# Engineering an antibody Fv against a DUF4019 domain-containing protein

The target is a DUF4019 domain-containing protein from Pseudomonadota.

Target sequence: MTKRLFAILLLLLVTHAVHADDSEILQKVESSARSWLEFVDRGQYQESWENSSPLLRTKIPEAVWIKSLTTLRSSRGAINTRFIATAGATKSLSGFPDGDYVVLQFYTTFTGKGLILETVTLVKAADESWQVCDYVIK

Starting Fv, with each chain numbered sequentially: VH: EVQLVQSGAELKKPGESLKISCKASGYDFLKSHVVWVRQMPGEGLEWMGSIFPRISEPRYSLSFEGRVTFSVDKSTTTAYLQWSSLKVSDSAIYYCARRPISISSGNALDPWGQGTLVTVSS VL: DIVMTQSPSSLSASVGDRVTITCRASQSIDDWLNWYQQKPGKAPKVLIYAASKRPSGIPSRFSGSGSGSHFTLTISSLQPEDFATYYCQENLPDTPPTFGQGTKVEIK

A model of the two together, with the target as the first chain:
């Protein structure tokens, strides 16, 4: 009798612990995106590939990724500001398998440069972490 | 309570200038977009554009670029919609709305202001 | 620009009827579609977001479905307060949002 009541209570507690609000999820995803962007901002493009989702690494060879980021970022200089502007969650993203995705956009400025829009796409991994699977400027 | 309160109805003549306001309260004004929507009499909703108050960065639909100006006053948490020279075809209800930064809403517009009726007639 | 096309433009229905409104996008917008309800003389309010999600306080008789370029809003049993105009809106992060032309639901 007591074991059944304990199991029911435990299931209810686990259910409550799994349901985070949108603000909490957004903070997690933005934090993951910003941590990954530090590799890109420092010109550590190999590290940005190594610390990305398997979806990215399977889709884009490391050497191609490094060349692409060098083209996108090498002339822009140091980050001045980066503010989150939009966020959106989806389970169905064009060009990707079904999964849990968040697309973030940032208004970003570089020292002495104009405003750009950075788009970072993250996918939820089996361990509940958020991993970058796409990065686009403009 | 999150609110957008718009300035009152306007009766104007063609060629006159106009600036209408949208006062925001109950949320962090710098962390959401303000969107402007036109509704002509008996017609649907038309996105005019938006402004991001943090950096005062407006974006306009192609139909409205060069015809209106968006601005904000961060100290009064107020957004503005402005015409330099009104036309009769500008007669409509103008709404402001908040576009939050949220993953679950898909950035749905919530809340909306009550609307400002602008009537332009000779 | 993405063009959003609703059908029908208007319909007449009785209380208790099942009502279906469709919205088509000119290109894929995945599931980034919102539905709004507007009553005469009032500002619109959000009814459905992310194609199928219902905000707190919206009755369960409202449901949304679809992804890609074809979407539906269904009212399973129309109530007197549901006579209004309904708008879809695309909400892709990197494009300006655009509205469908609206669907007016009138009492029969």
């Amino acid at each position: 009798m007591t074991k059944r009541l304990f199991a029911i209570l435990l299931l209810l507690l686990v259910t409550h612990a799994v349901h985070a609000d949108d603000s909490e999820i957004l903070q997690k995803v933005e934090s993951s995106a910003r941590s990954w962007l530090e590799f890109v901002d420092r010109g550590q493009y190999q590290e940005s590939w190594e610390n990305s989702s398997p979806l990215l690494r399977t889709k884009i060879p490391e050497a191609v990724w490094i060349k692409s980021l060098t083209t996108l970022r090498s002339s822009r200089g140091a980050i001045n500001t980066r503010f989150i502007a939009t966020a959106g969650a989806t389970k169905s993203l064009s060009g990707f398998p079904d999964g849990d995705y968040v697309v973030l956009q940032f208004y970003t400025t570089f020292t002495g440069k104009g405003l750009i829009l950075e788009t970072v796409t993250l996918v939820k991994a089996a361990d509940e972490s958020w991993q970058v699977c796409d990065y686009v400027i403009k | 309570e999150v609110q957008l309160v718009q300035s009152g109805a306007e009766l104007k003549k063609p060629g006159e200038s106009l600036k209408i306001s949208c006062k925001a309260s109950g949320y962090d004004f710098l962390k959401s977009h303000v969107v402007w929507v036109r509704q002509m009499p008996g017609e649907g909703l038309e996105w005019m554009g938006s402004i991001f108050p943090r950096i005062s960065e407006p974006r306009y639909s192609l139909s409205f670029e060069g015809r209106v100006t968006f601005s904000v006053d961060k100290s009064t948490t107020t957004a503005y919609l402005q015409w330099s020279s009104l036309k009769v075809s500008d007669s409509a209800i103008y709404y402001c709305a908040r576009r939050p930064i949220s993953i679950s809403s898909g950035n749905a517009l919530d809340p909306w202001g009550q609307g400002t009726l602008v009537t332009v007639s000779s | 620009d993405i063009v959003m096309t609703q059908s029908p433009s208007s319909l007449s229905a009785s209380v208790g009827d099942r009502v279906t409104i469709t919205c088509r996008a000119s290109q894929s917008i995945d599931d980034w579609l919102n539905w709004y309800q507007q009553k005469p003389g009032k500002a619109p309010k959000v009814l459905i977001y992310a194609a199928s999600k219902r905000p707190s306080g919206i009755p369960s008789r409202f449901s949304g479905s679809g992804s890609g370029s074809h979407f539906t809003l269904t009212i399973s049993s129309l109530q007197p307060e549901d006579f209004a105009t309904y708008y879809c809106q695309e909400n892709l992060p990197d494009t300006p949002p655009t509205f469908g032309q609206g669907t007016k639901v009138e009492i029969k």

Every structure and binding outcome here comes from computation rather than experiment.

## CDR-H2 and CDR-L1

Round 1 introduces heavy F52T and E57V, both in CDR-H2, and the variant ranks far lower than the starting design, which remains the baseline. Heavy F52 originally rests against target Y107, and heavy E57 against target L115. The variant cannot be placed reliably on the target, so its contacts are unknown. Losing the aromatic ring is a plausible cost, but the two substitutions cannot be separated.

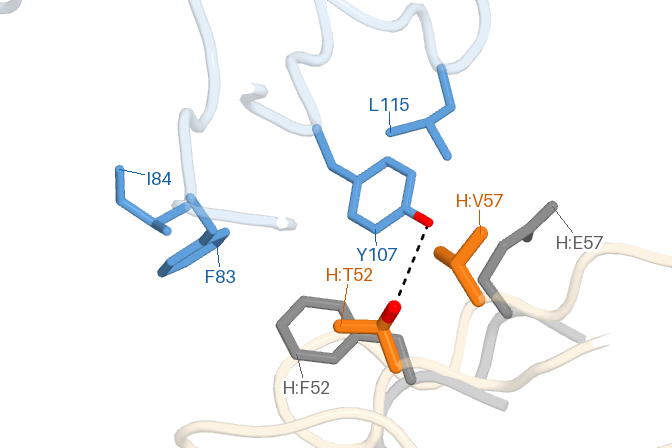
Heavy F52T and E57V beside target F83, I84, Y107 and L115, with old side chains gray, new ones orange and target residues blue. In every panel, a dashed line is a polar contact in that particular model; a bond that most other predictions lack is treated as absent in the text.

In round 2, heavy R54L in CDR-H2 and light D30N in CDR-L1 together outperform the baseline in silico, and both are kept. Leucine retains arginine's contact with target F83, offering that nonpolar ring an uncharged partner. Light N30 preserves the hydrogen bond to the target S94 backbone but loses contact with target L93. Elsewhere, heavy H33 and I103 gain contacts with target A85 and L26, respectively, and heavy S102 hydrogen-bonds to target D22. Either substitution could be responsible.

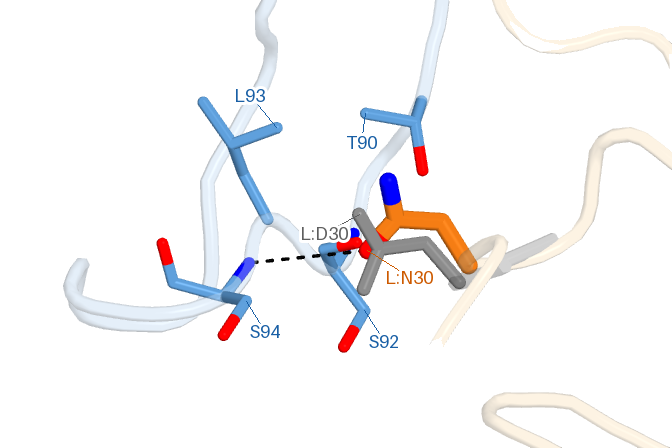
Light D30N beside target T90, S92, L93 and S94.

Round 3 tests heavy L54F alone, which is predicted to be deleterious, so leucine stays. Both side chains meet target F83. Aromatic rings often pair well, but this site may accommodate a smaller, branched group more easily.

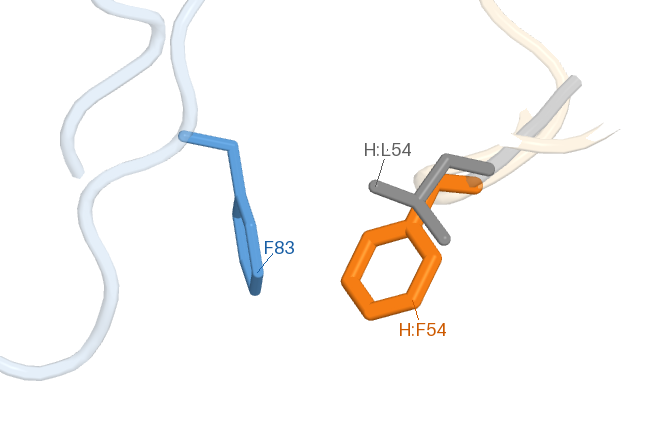
Heavy L54F next to target F83.

## The CDR3 loops and their neighbours

Round 4 combines heavy R99G in CDR-H3 with light P93I in CDR-L3; the pair ranks lower and is dropped. Isoleucine extends proline's contact with target V103 to T86 and Q105, while glycine gives up arginine's glancing contact with target T86. Heavy H33 also trades its hydrogen bond to the target A85 backbone for one to target Y107. Adding glycine and removing proline can both loosen loops, which may outweigh the wider contact.

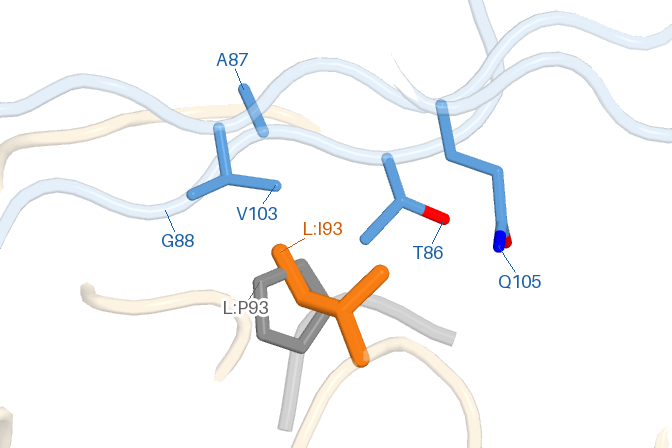
Light P93I near target T86, V103 and Q105.

Heavy I103V and G106Q, the CDR-H3 substitutions of round 5, are together predicted to be neutral, and the baseline stands. Heavy I103 lies against target I25 and L26 in a helix and A87 in a strand. The shorter valine keeps the helix contacts, exchanges target A87 for V102, and forms a backbone-to-backbone hydrogen bond with target A89. Neither glycine nor glutamine at heavy 106 engages the target consistently.

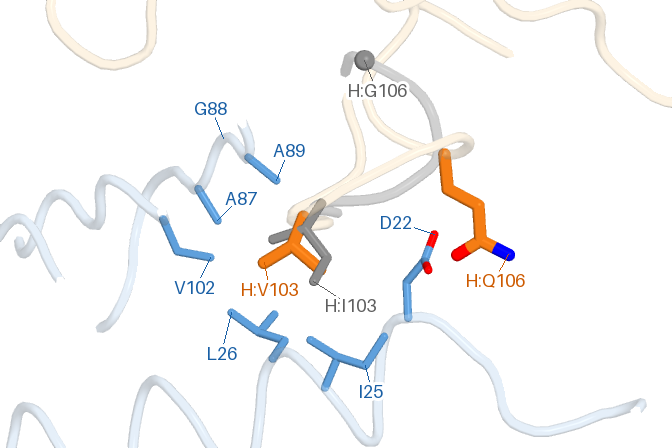
Heavy I103V and G106Q with target I25, L26, A87, A89 and V102.

Round 6 pairs heavy I103V with heavy L54A and underperforms in silico, so neither is kept. Valine touches target D22, I25, L26 and V102, and alanine still reaches target F83. Since valine is tolerated in round 5, alanine is the likelier liability, perhaps because a methyl group covers too little of the ring.

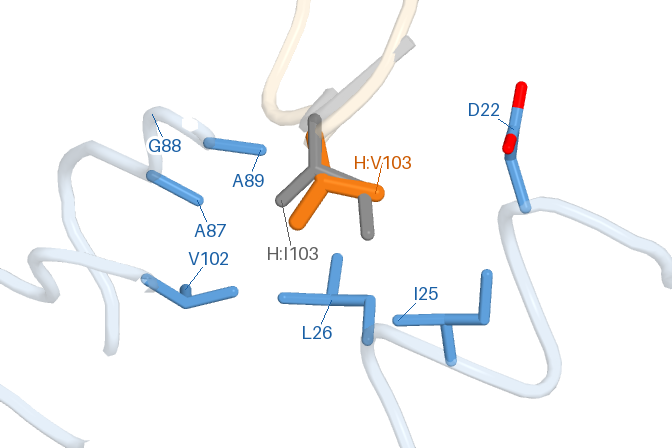
Heavy I103V among target D22, I25, L26 and V102.

## The CDR1 loops

With heavy H33L and light N30K, round 7 ranks far lower and is discarded. In the baseline, heavy H33 sits against target A85 and Y107 and hydrogen-bonds to the A85 backbone, while light N30 bonds to the target S94 backbone. No dependable model of the new complex emerges. Leucine cannot make histidine's side-chain hydrogen bond, and lysine is longer than asparagine and charged, so either could disrupt the fit.

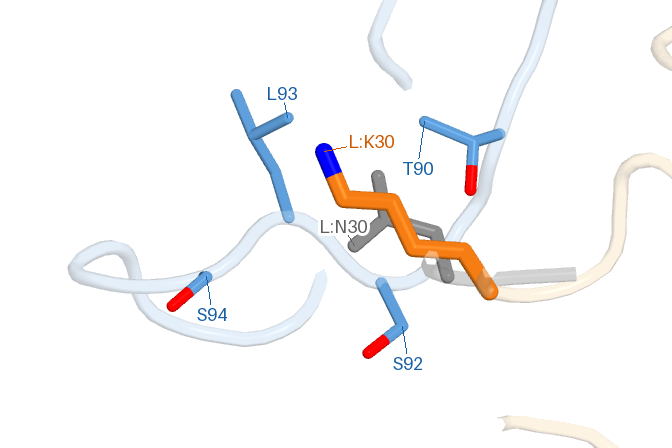
Light N30K near target T90, S92, L93 and S94.

## The target's aromatic patch and helix

Round 8 makes heavy E57H and I103V, ranks higher, and becomes the baseline. Where glutamate meets only target L115, histidine also reaches target Y107, and its ring may suit that surface better than a carboxylate does. Heavy V103 nestles against target D22, I25 and L26, its backbone hydrogen-bonding to target D22 and A89, although heavy S104 loses its packing against D22. Valine's earlier pairings bring no gain, which points to histidine without isolating it.

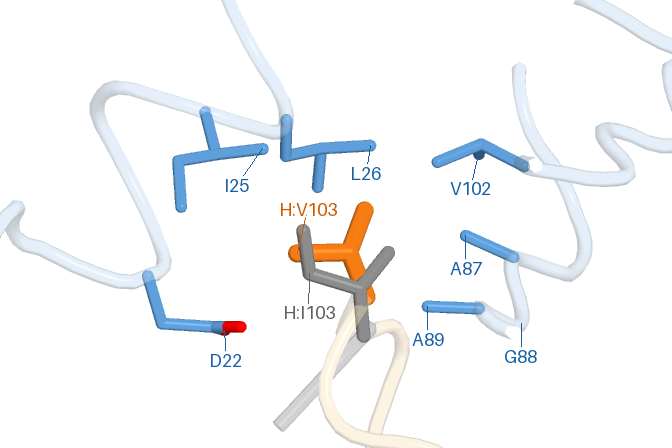
Heavy I103V beside target D22, I25, L26 and A89.

In round 9, heavy L54Y with light D94E in CDR-L3 is predicted to be deleterious and is set aside. Tyrosine keeps the contact with target F83. Light 94 stays marginal, grazing target Q105 and T119 instead of Q105 and K138, and heavy V103 picks up target V102. The result echoes round 3, suggesting that a ring at heavy 54 fits less well than leucine.

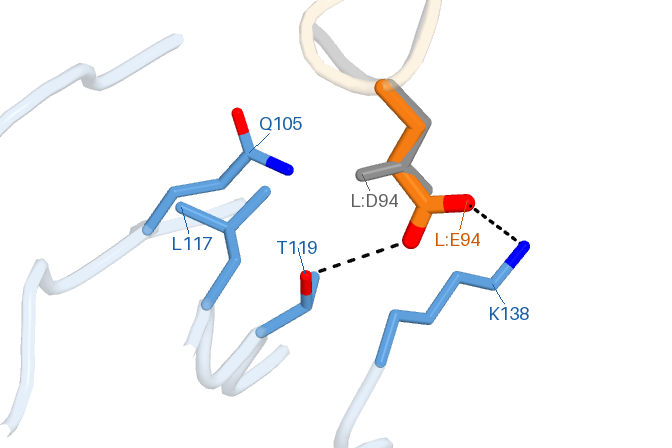
Light D94E near target Q105, L117, T119 and K138.

Round 10 brings heavy S104Y in CDR-H3 and light D94G, and ranks level with the baseline; neither is adopted. Tyrosine keeps serine's backbone hydrogen bond to target D22 but swaps the side-chain bond for packing against target D22, I25 and A89. The light G94 backbone bonds to target Q105, which aspartate only brushes. Among other shifts, heavy V103 moves its packing from target D22 to A89. These gains and losses may simply cancel.

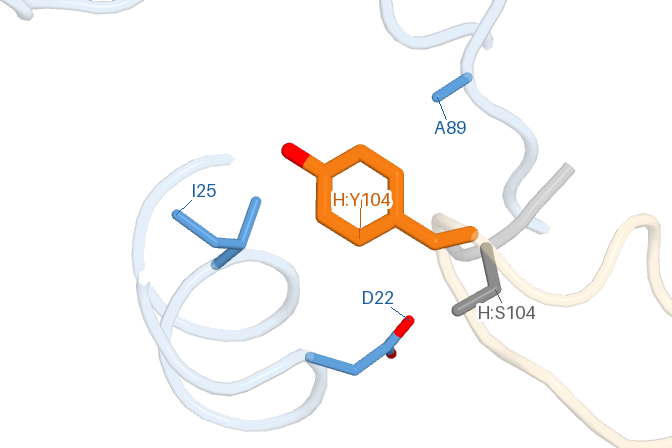
Heavy S104Y with target D22, I25 and A89.

When round 11 joins heavy L54Y to heavy S104Y, the design underperforms in silico and the baseline holds. Heavy Y104 repeats its round 10 contacts, and heavy Y54 meets target F83 as leucine does. Every variant with a ring at heavy 54 has ranked lower, making that position the probable cause, though the contacts themselves show no defect.

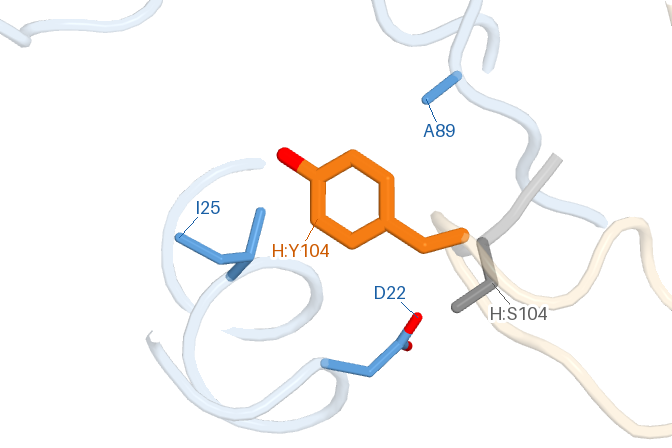
Heavy S104Y in round 11, beside target D22, I25 and A89.

Heavy F52V and light D31N rank far lower in round 12 and are not retained. Valine keeps the contact with target Y107 and adds F83, but lacks phenylalanine's broad face. In CDR-L1, the hydrogen bond from light D31 to target T90 gives way to faint contact with target A89 and T90, and light W32 loses its packing against A89. Both rounds that remove heavy F52 fare very poorly, although each includes another substitution.

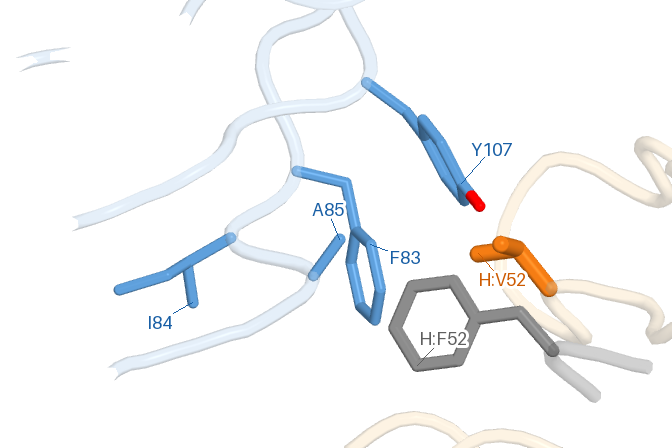
Heavy F52V near target F83, I84, A85 and Y107.

Round 13 isolates heavy H57K, which is predicted to be deleterious, so histidine remains. Lysine touches target L115 but loses Y107, returning to the pattern seen with glutamate. This suggests that the site prefers a compact ring reaching both residues over a flexible chain of either charge.

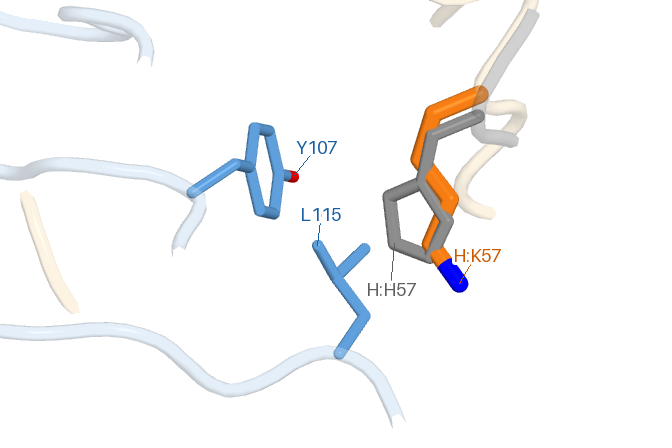
Heavy H57K beside target Y107 and L115.

## The CDR3 loops and the target strands

In round 14, light N91T in CDR-L3 outperforms the baseline in silico and is carried forward. Neither asparagine nor threonine makes lasting contact with the target. However, heavy R99 gains hydrogen bonds to target T86 and the target A85 backbone, and light P93 gains contact with target V103. The effect appears indirect: the branched threonine may help position the neighbouring loops.

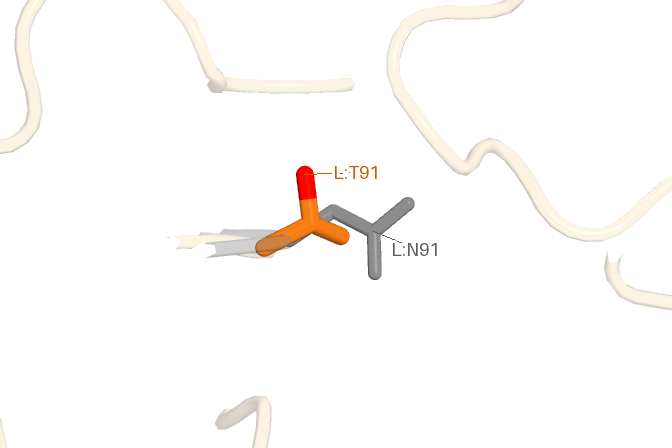
Light N91T, with no target residue close enough to be drawn.

Round 15 tests heavy N107Y in CDR-H3, which is predicted to be neutral and is not kept. Asparagine only skims target T86 and A87, whereas tyrosine lies across target A87 and G88 and hydrogen-bonds to the G88 backbone. Yet the heavy R99 and light P93 contacts gained in round 14 disappear, plausibly offsetting the new ones.

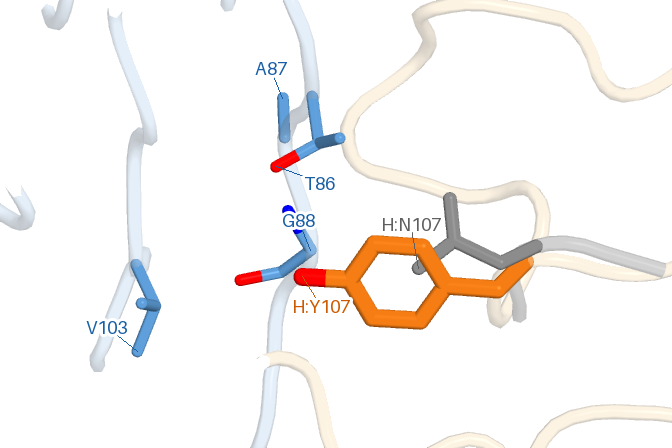
Heavy N107Y near target T86, A87, G88 and V103.

## The whole interface

The best design is that of round 14, which ranks far higher than the start. It carries heavy R54L, E57H and I103V with light D30N and N91T, and its interface is predicted with confidence.

Final Fv: VH: EVQLVQSGAELKKPGESLKISCKASGYDFLKSHVVWVRQMPGEGLEWMGSIFPLISHPRYSLSFEGRVTFSVDKSTTTAYLQWSSLKVSDSAIYYCARRPISVSSGNALDPWGQGTLVTVSS VL: DIVMTQSPSSLSASVGDRVTITCRASQSINDWLNWYQQKPGKAPKVLIYAASKRPSGIPSRFSGSGSGSHFTLTISSLQPEDFATYYCQETLPDTPPTFGQGTKVEIK

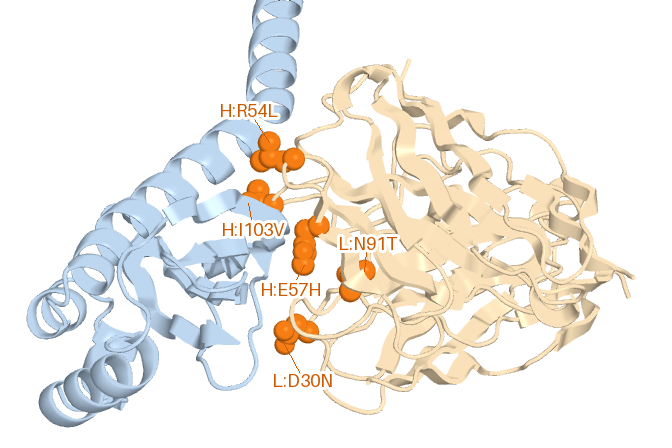
The final complex, with the target pale blue, the binder pale orange and side chains that differ from the start as orange spheres.

At the patch formed by target F83, Y107 and L115, the predictions favor closely fitted, largely uncharged side chains: phenylalanine at heavy 52, leucine at 54, the unvaried isoleucine at 55 and histidine at 57. Against the target helix, heavy 103 accepts either valine or isoleucine, while heavy S104 supplies hydrogen bonds to target D22.

Along the target strands and adjoining loop, the favored model combines polar anchors with nonpolar cover. Heavy H33 and R99 bond to the target A85 backbone, light D31 to target T90, light N30 to the target S94 backbone, and light D94 to target Q105 and T119. Heavy I101 covers target I84 to T86, and light W32 and P93 meet target V103. Threonine at light 91 seems to support this arrangement indirectly.

The predictions argue against an aromatic ring at heavy 54 and lysine at heavy 57. With less certainty, because the substitutions come in pairs, they also disfavor shrinking heavy 52 or 54, removing the polar anchors at heavy 33 and light 30 and 31, and replacing heavy R99 and light P93. Additional contacts alone do not ensure stronger predicted binding, especially when they displace existing hydrogen bonds.